Our starting design was a 74-residue minibinder, whose second and third helices lay against a DUF3211 domain-containing protein from Sulfolobaceae. Every structure and binding effect here was computed, not measured.

The starting design: MDYTKDLNEEKKEIFDKIAGKVLKEFKEKGLDGKLKNIQKVLIKAIDDYEDEYGKQLPALVVVNSYKYLVSKLN

The target: MFVQAKVTISSPFEKDIILKLFSDQKFFFANFTPFTIINEESENVFYVYGEFYSLFSAFDVEARVRKYISSYVITYILIVQPGLIQGSYDNLIDRSFKGVSPKGNGKIVISMSQGSIEITIDYEGDKEKAIVNFIVKRMNKQIKNFDKIIQLERIKRHI

Co-folded model of the target and the binder:
């Protein structure tokens, strides 16, 4: 099943600043998604892990992510499947479940224009509604503090 | 049953905070143990925690807290 969601942010910051911060996958994923980066294979290829839940059940999501940047559009392509995170990296994850992790293909597209950021989240595969809804929920919670999150990072980086 | 036995120390602390907050609200407001009330109060406690600390709760804490609170209040 295919599911898509869109999230729009009204941004007071210059789009060059947003491009710099949101193309930093450690910043973007840590602040605006349920995922944590576990390791980086290269500048544009990395592995993420996230816990997705309701009150009744939970599941883990493992993904290999590839980043593309063109103009003011950042695209993160996610291949979701079990067993991507192994060895010493598995020790860094406090897994909640040892059940069957979902399989699927995801895409997060971040389009920046002056004053506006549009984030499109696509997913096809197992648990598609649960995955997309949980990502959107986490993103929306963080967006409530968007200006503060960006300002603090700019101060930290002297930009 | 010990709903914290599979939690590390950090997760046990979070579990205690969440479960304690829900139990306190039930006592203070005299709420009955219907599942709808447990779910509503627990969801609010989770949201408040995540807003305060700026990070997502561990999934095992959420699921185990719900099971524990159902066992205590329902």
């Amino acid at each position: 099943m295919f599911v898509q969601a869109k999230v729009t942010i009204s941004s007071p910051f210059e789009k060059d600043i947003i491009l710099k911060l949101f193309s930093d996958q450690k910043f973007f994923f840590a602040n605006f998604t349920p995922f944590t980066i576990i390791n980086e294979e290269s500048e544009n290829v990395f592995y993420v892990y996230g816990e997705f839940y309701s009150l009744f059940s939970a599941f883990d999501v493992e993904a290999r992510v590839r980043k593309y940047i063109s103009s003011y559009v950042i695209t993160y392509i996610l291949i979701v499947q079990p067993g991507l995170i192994q060895g010493s990296y598995d020790n860094l994850i406090d897994r909640s479940f040892k059940g069957v992790s979902p399989k699927g293909n995801g895409k997060i597209v971040i389009s920046m224009s002056q004053g506006s950021i549009e984030i499109t989240i696509d997913y096809e595969g197992d648990k598609e509604k649960a995955i997309v809804n949980f990502i959107v929920k986490r993103m929306n919670k963080q967006i409530k503090n968007f200006d503060k999150i960006i300002q603090l990072e700019r101060i930290k980086r002297h930009i | 049953m010990d709903y914290t036995k599979d939690l590390n120390e950090e997760k046990k602390e979070i579990f205690d905070k969440i479960a304690g907050k829900v139990l306190k609200e039930f006592k203070e407001k005299g709420l009955d143990g219907k599942l709808k009330n447990i779910q509503k109060v627990l969801i609010k406690a989770i949201d408040d925690y995540e807003d305060e600390y700026g990070k997502q709760l561990p999934a095992l804490v959420v699921v185990n807290s719900y099971k524990y609170l159902v066992s205590k209040l329902n």

The binder's Gln39, Leu42, Ile43, Val62 and Tyr66 gathered around Leu55 on a target loop, while its Ala59 rested against Glu51 and Tyr53 on a target strand. Asp47, Glu50 and Asp51 of binder helix 2 formed salt bridges with target Lys141, and Asn8 and Lys11 of the binder reached target Asp94.

## Round 1: I43T

We began in helix 2, where I43T replaced an isoleucine resting against target Leu55. Against the starting design, the prediction came out better, and this became the working design.

Thr43 only grazed Leu55, and binder Asp47 gained a salt bridge with target Lys137. A large hydrophobic side chain was apparently unnecessary here.

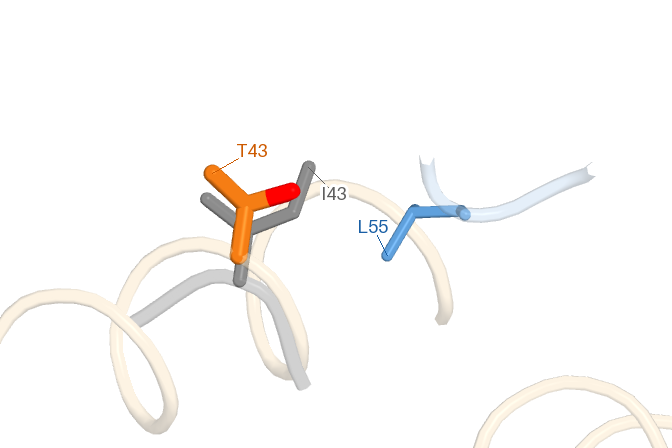
I43T beside target Leu55, with the old side chain gray, the new one orange and the target blue. These views use one predicted model apiece and draw its polar contacts as dashes; a bond that most other predictions lack is treated as absent in the text.

## Round 2: L57A/A59R/L60F

Binder Leu57, in a loop, brushed target Tyr53. In helix 3, Ala59 touched target Glu51, Tyr53 and Phe97, and Leu60 met target Ser96 and Phe97. Relative to the working design, L57A/A59R/L60F was predicted to be highly detrimental to binding.

No reliable placement emerged. Arginine may have crowded the alanine's site, though the changes could not be separated.

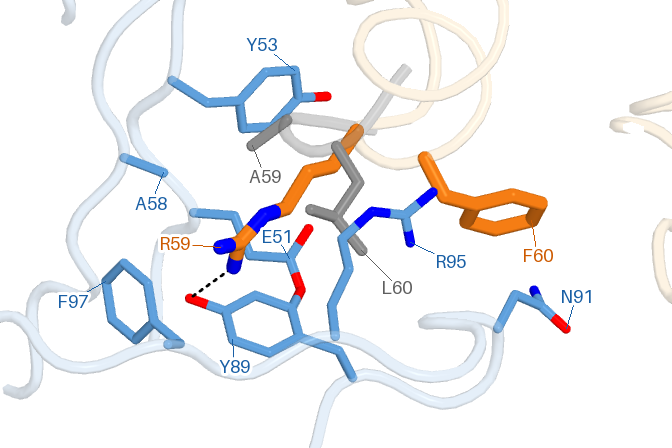
A59R and L60F near target Glu51, Tyr53 and Phe97.

## Round 3: A19V/Q56L/L57M

Next, the binder was changed by A19V/Q56L/L57M. Ala19, in helix 1, had no lasting target contact. In the loop, Gln56 hydrogen-bonded to the backbone of target Glu51 and touched target Tyr53 and Phe134, while Leu57 skimmed that tyrosine. What followed was a predicted enhancement of binding, and all three changes were kept.

Leu56 nestled against target Pro34, Phe134 and Arg138, whereas Val19 and Met57 behaved like their predecessors. Elsewhere, binder Asn8 regained a hydrogen bond to target Asp94, binder Gln39 lost contact with target Phe56, and the bridge to Lys137 disappeared. Leucine's fit to a largely nonpolar patch was a plausible cause, but it was never tested alone.

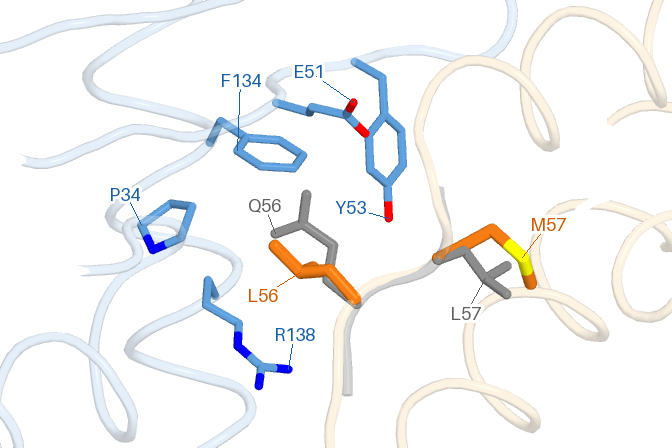
Q56L and L57M with target Pro34, Tyr53, Phe134 and Arg138.

## Round 4: E10L/F26I/Y53K

E10L/F26I/Y53K altered Glu10 and Phe26 in helix 1 and the binder's own Tyr53 in helix 2, none in steady contact with the target. Predicted binding went sharply down.

The variant found no dependable position on the target. Direct contacts did not explain this; perhaps the binder's fold suffered.

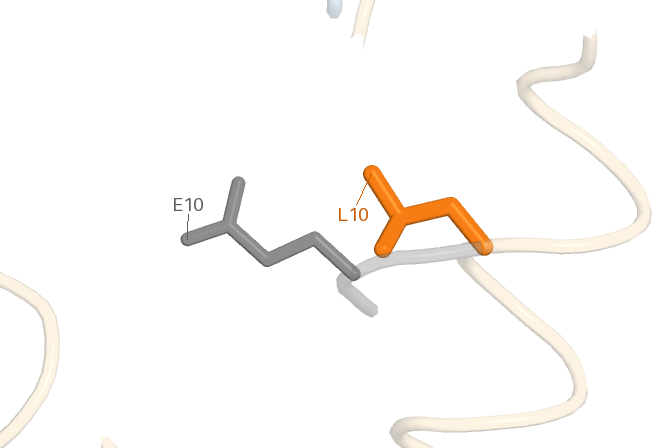
E10L, with no target residue close enough to draw.

## Round 5: Y53K

What about Y53K alone, replacing that same noncontacting tyrosine? In the model, this variant seemed to bind about as strongly as the working design, and it was not kept.

Lys53 did not engage the target either. By itself, it could not account for round 4.

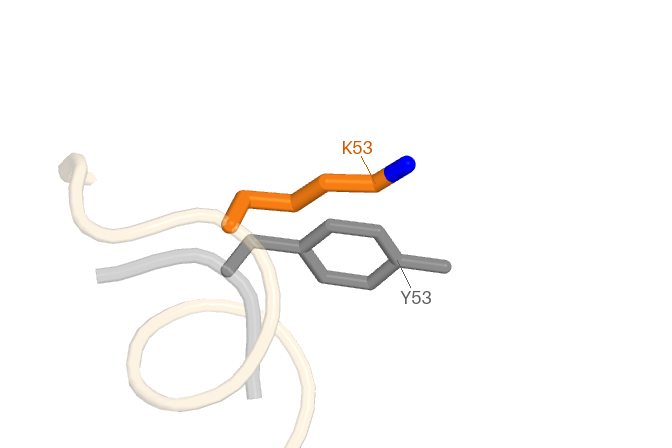
Y53K, with no target residue in drawing range.

## Round 6: D32S/L35K/Y53K

D32S/L35K/Y53K combined that lysine with changes at loop residue Asp32 and at Leu35 in helix 2, both also off the interface. Compared with the working design, the computed result was far worse.

The new residues made no lasting target contacts. Yet binder Asn8 and Lys11 let go of target Asp94, and binder Leu60 left target Ser96, although the bridge to Lys137 returned. The effect was presumably indirect.

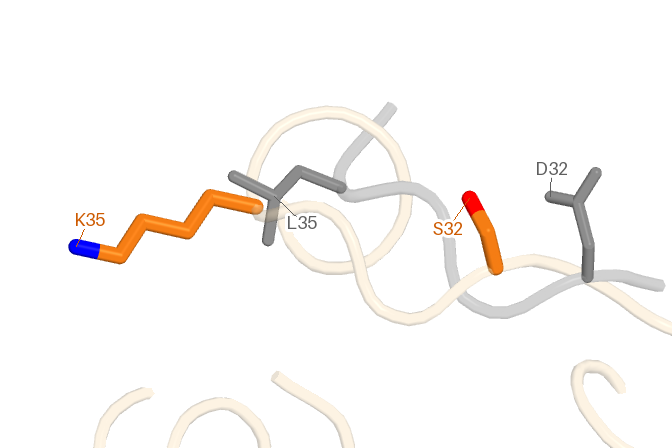
L35K and D32S, with no target residue near enough to show.

## Round 7: K5E/D32S/Y53K

K5E/D32S/Y53K again involved residues without steady target contacts, now including Lys5 in the binder's opening loop. It was predicted to be neutral for binding, and the working design stood.

The replacements stayed off the interface, while hydrogen bonds from binder Asn8 to target Asp94 and from the binder's Gly54 backbone to target Arg138 disappeared. Since D32S/Y53K was tolerated here, suspicion for round 6 fell on L35K, at least in that combination.

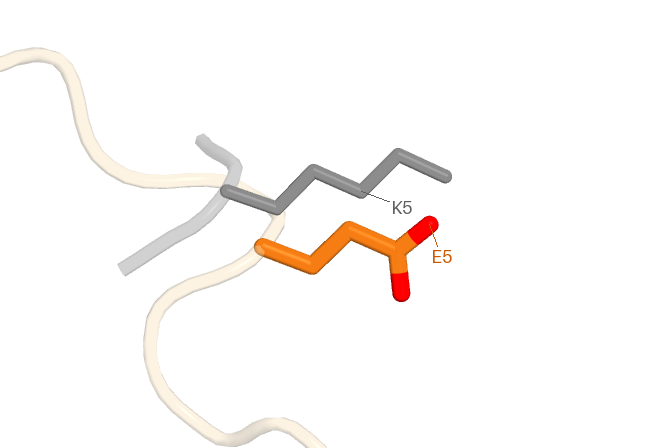
K5E, with no target residue close enough to appear.

## Round 8: F26I/L35K/Y53K

The binder then received F26I/L35K/Y53K, at three familiar positions outside the interface. The result was stronger predicted binding, and this became the working design.

None of the new side chains held the target, but binder Gln39 recovered its contact with target Phe56. Notice that each change had appeared in a much poorer variant. Ile26 and Lys35 may have accommodated each other within the binder, although the contacts did not establish that.

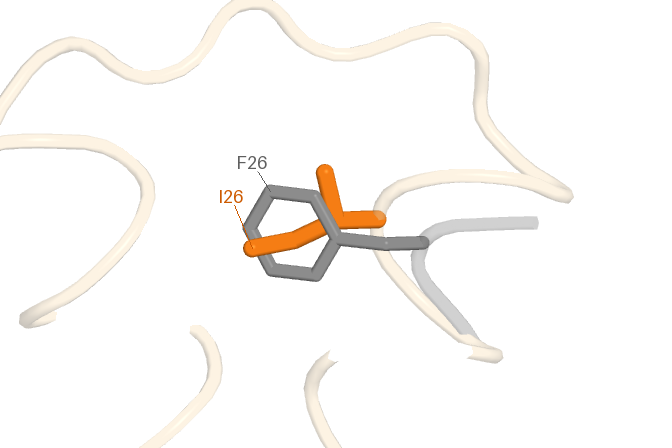
F26I, with no target residue in drawing range.

## Round 9: L42K/V63Q/Y66L

L42K/V63Q/Y66L took us back to the target loop. Binder Leu42 touched its Leu55, binder Val63 its Phe56 and Ser57, and binder Tyr66 its Leu55 and Phe56. Expected binding fell steeply.

No trustworthy complex was found. Putting charged and polar groups against this greasy loop, while removing an aromatic ring, probably spoiled the fit.

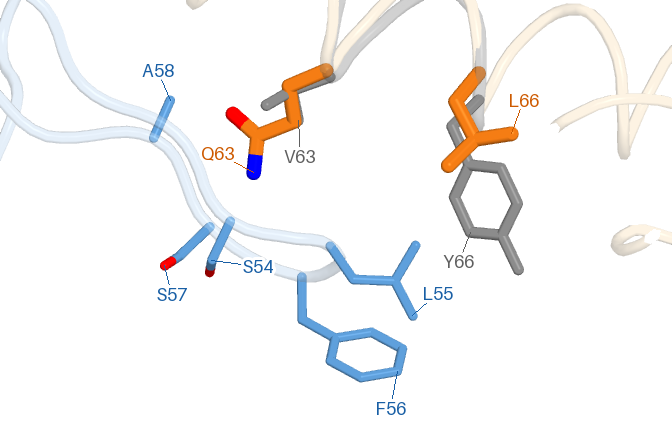
V63Q and Y66L by target Leu55, Phe56 and Ser57.

## Round 10: K55D/A59R/V63K

K55D/A59R/V63K replaced a loop lysine that grazed target Arg138, the alanine whose backbone hydrogen-bonded to target Glu51, and the valine against target Phe56 and Ser57. As modelled, the variant seemed to bind far less strongly than the working design.

Asp55 formed a salt bridge with target Arg138, Arg59 formed one with target Glu51, and Lys63 hydrogen-bonded to target Ser96. But the binder shifted, gaining contacts with target Lys137 while losing its bridge to Asp94 and its hydrogen bonds to target Tyr53 and Lys141. The new pairings apparently could not replace the original fit.

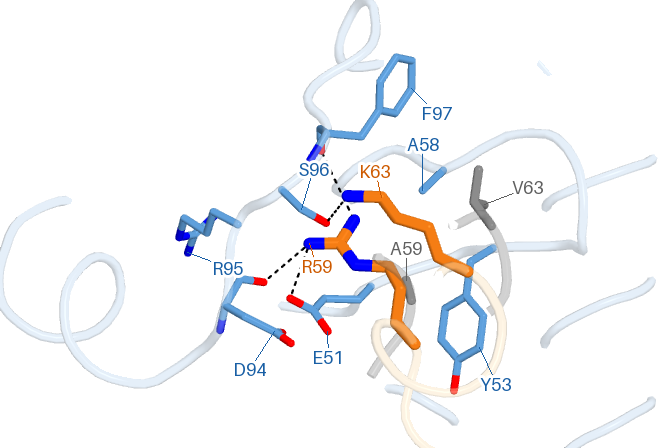
A59R and V63K with target Glu51, Tyr53, Ser96 and Phe97.

## Round 11: L42R/L60F/V62F

Binder Leu42 and Val62 both leaned on target Leu55, with Val62 also touching target Tyr53, and binder Leu60 lay against target Ser96 and Phe97. Set against the working design, L42R/L60F/V62F was predicted to be much worse.

Its placement was uncertain. A charge beside Leu55, bulky rings on helix 3, or both could have been responsible.

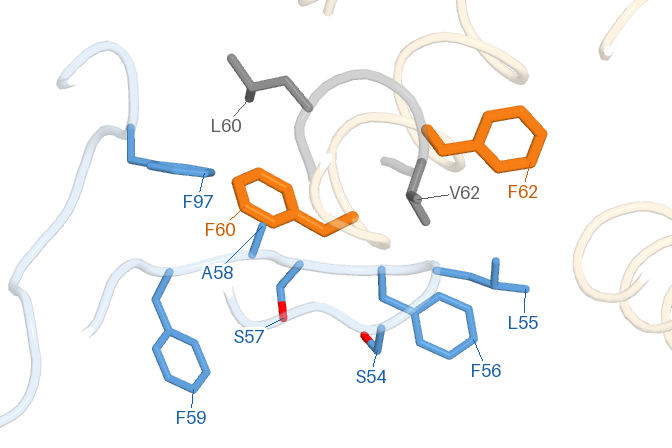
L60F and V62F, overlaid on the earlier design's pose, near target Leu55, Phe56 and Phe97.

## Round 12: L42R/A59I/V63F

L42R/A59I/V63F put a charge where Leu42 met target Leu55, and enlarged Ala59, by the target strand, and Val63, by target Phe56. The computation marked it as likely to be very harmful to binding.

No convincing arrangement appeared. Crowding along helix 3 was again plausible, but so was harm from the arginine.

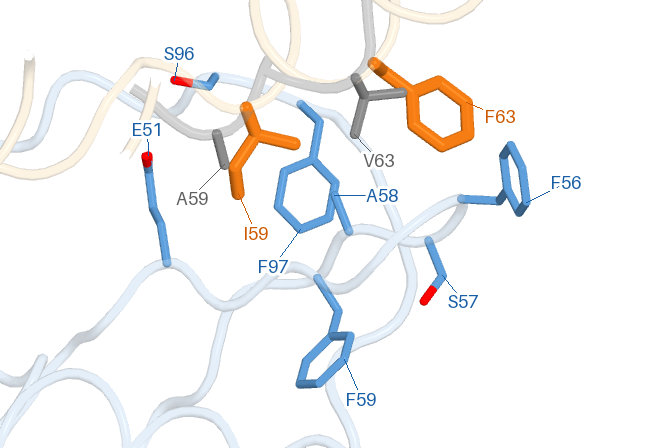
A59I and V63F near target Glu51, Phe56, Ser57 and Phe97.

## Round 13: A59R

Here the only change was A59R, at the alanine tucked against target Glu51, Tyr53 and Phe97. What followed was a severe impairment of predicted binding.

The binder could no longer be placed reliably. This change sufficed by itself, suggesting that the site had no room for arginine, despite the opposite charge on Glu51.

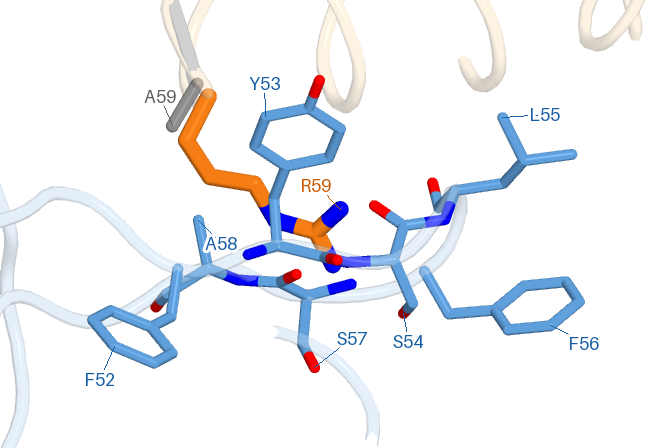
A59R, overlaid on the earlier design's pose, with target Phe52 through Ala58.

## Round 14: E50D/G54L/V62I

Binder Glu50 linked to target Tyr53 and Lys141, the Gly54 backbone hydrogen-bonded to target Arg138, and Val62 touched target Tyr53 and Leu55. With E50D/G54L/V62I, computed binding dropped a long way.

The complex was too uncertain to read. Aspartate may have been too short, leucine may have strained the glycine's loop, or isoleucine may have been too bulky.

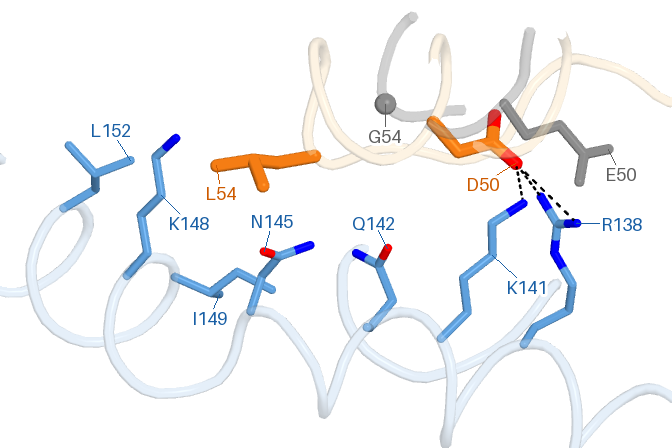
G54L and E50D near target Arg138, Lys141 and Asn145.

## Round 15: L42I/K55R/Y66P

L42I/K55R/Y66P altered the leucine beside target Leu55, the lysine skimming target Arg138, and the tyrosine against target Leu55 and Phe56. In the prediction, this variant appeared to bind much more weakly than the working design.

It had no well-defined binding position. Proline was a natural suspect, since it removed the ring and tends to break helices, but it was not isolated.

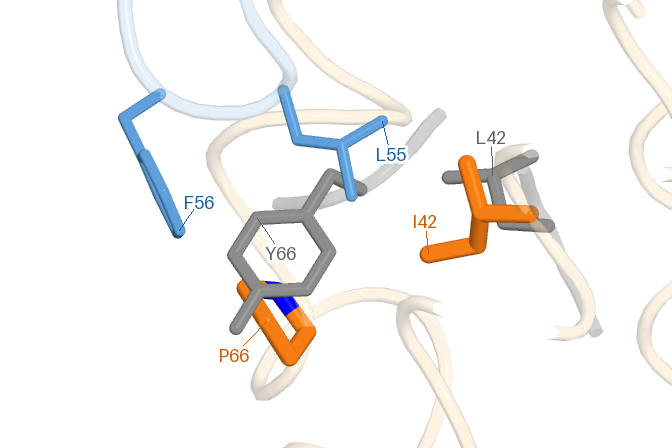
Y66P and L42I, overlaid on the earlier design's pose, beside target Leu55 and Phe56.

## Round 16: D51H

D51H replaced a helix 2 aspartate that formed a salt bridge with target Lys141. Against the working design, the prediction was far worse.

His51 merely brushed target Asn145. The bridge was gone, as was the backbone hydrogen bond between binder Asp47 and Lys141, suggesting that the negative charge had helped anchor this helix.

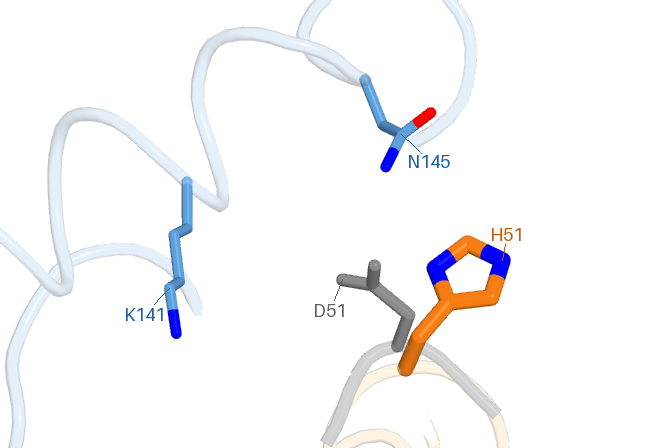
D51H with target Lys141 and Asn145.

## What the target wanted

The best design came from round 8. It carried A19V/F26I/L35K/I43T/Y53K/Q56L/L57M and was predicted to bind far better than the start, with a confidently modelled interface.

Its sequence: MDYTKDLNEEKKEIFDKIVGKVLKEIKEKGLDGKKKNIQKVLTKAIDDYEDEKGKLMPALVVVNSYKYLVSKLN

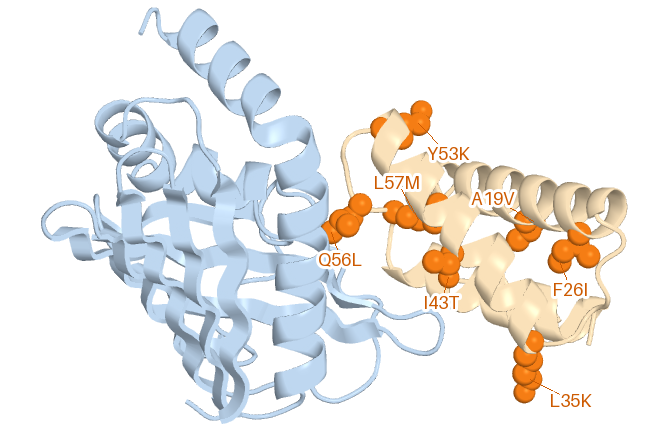
The whole final complex, with the target pale blue, the binder pale orange and side chains that differ from the start as orange spheres.

So what should we take away? The predictions favored hydrophobic cover for target Leu55 and Phe56, supplied by binder Leu42, Val62, Val63 and Tyr66, with a smaller threonine at 43. They favored a tiny side chain at binder position 59, with leucines at 60, against target Phe97, and at 56, against target Pro34 and Phe134. Around that core, the best design kept acids at 47, 50 and 51 facing target Lys141, Gly54 by target Arg138, and Lys11 paired with target Asp94.

They disfavored arginine at 59, trading the acid at 51 for histidine, and combinations that brought charge or bulk into the hydrophobic face, even when new salt bridges formed. Away from the interface, changes were best judged together, because the same one could appear in both better and much worse designs.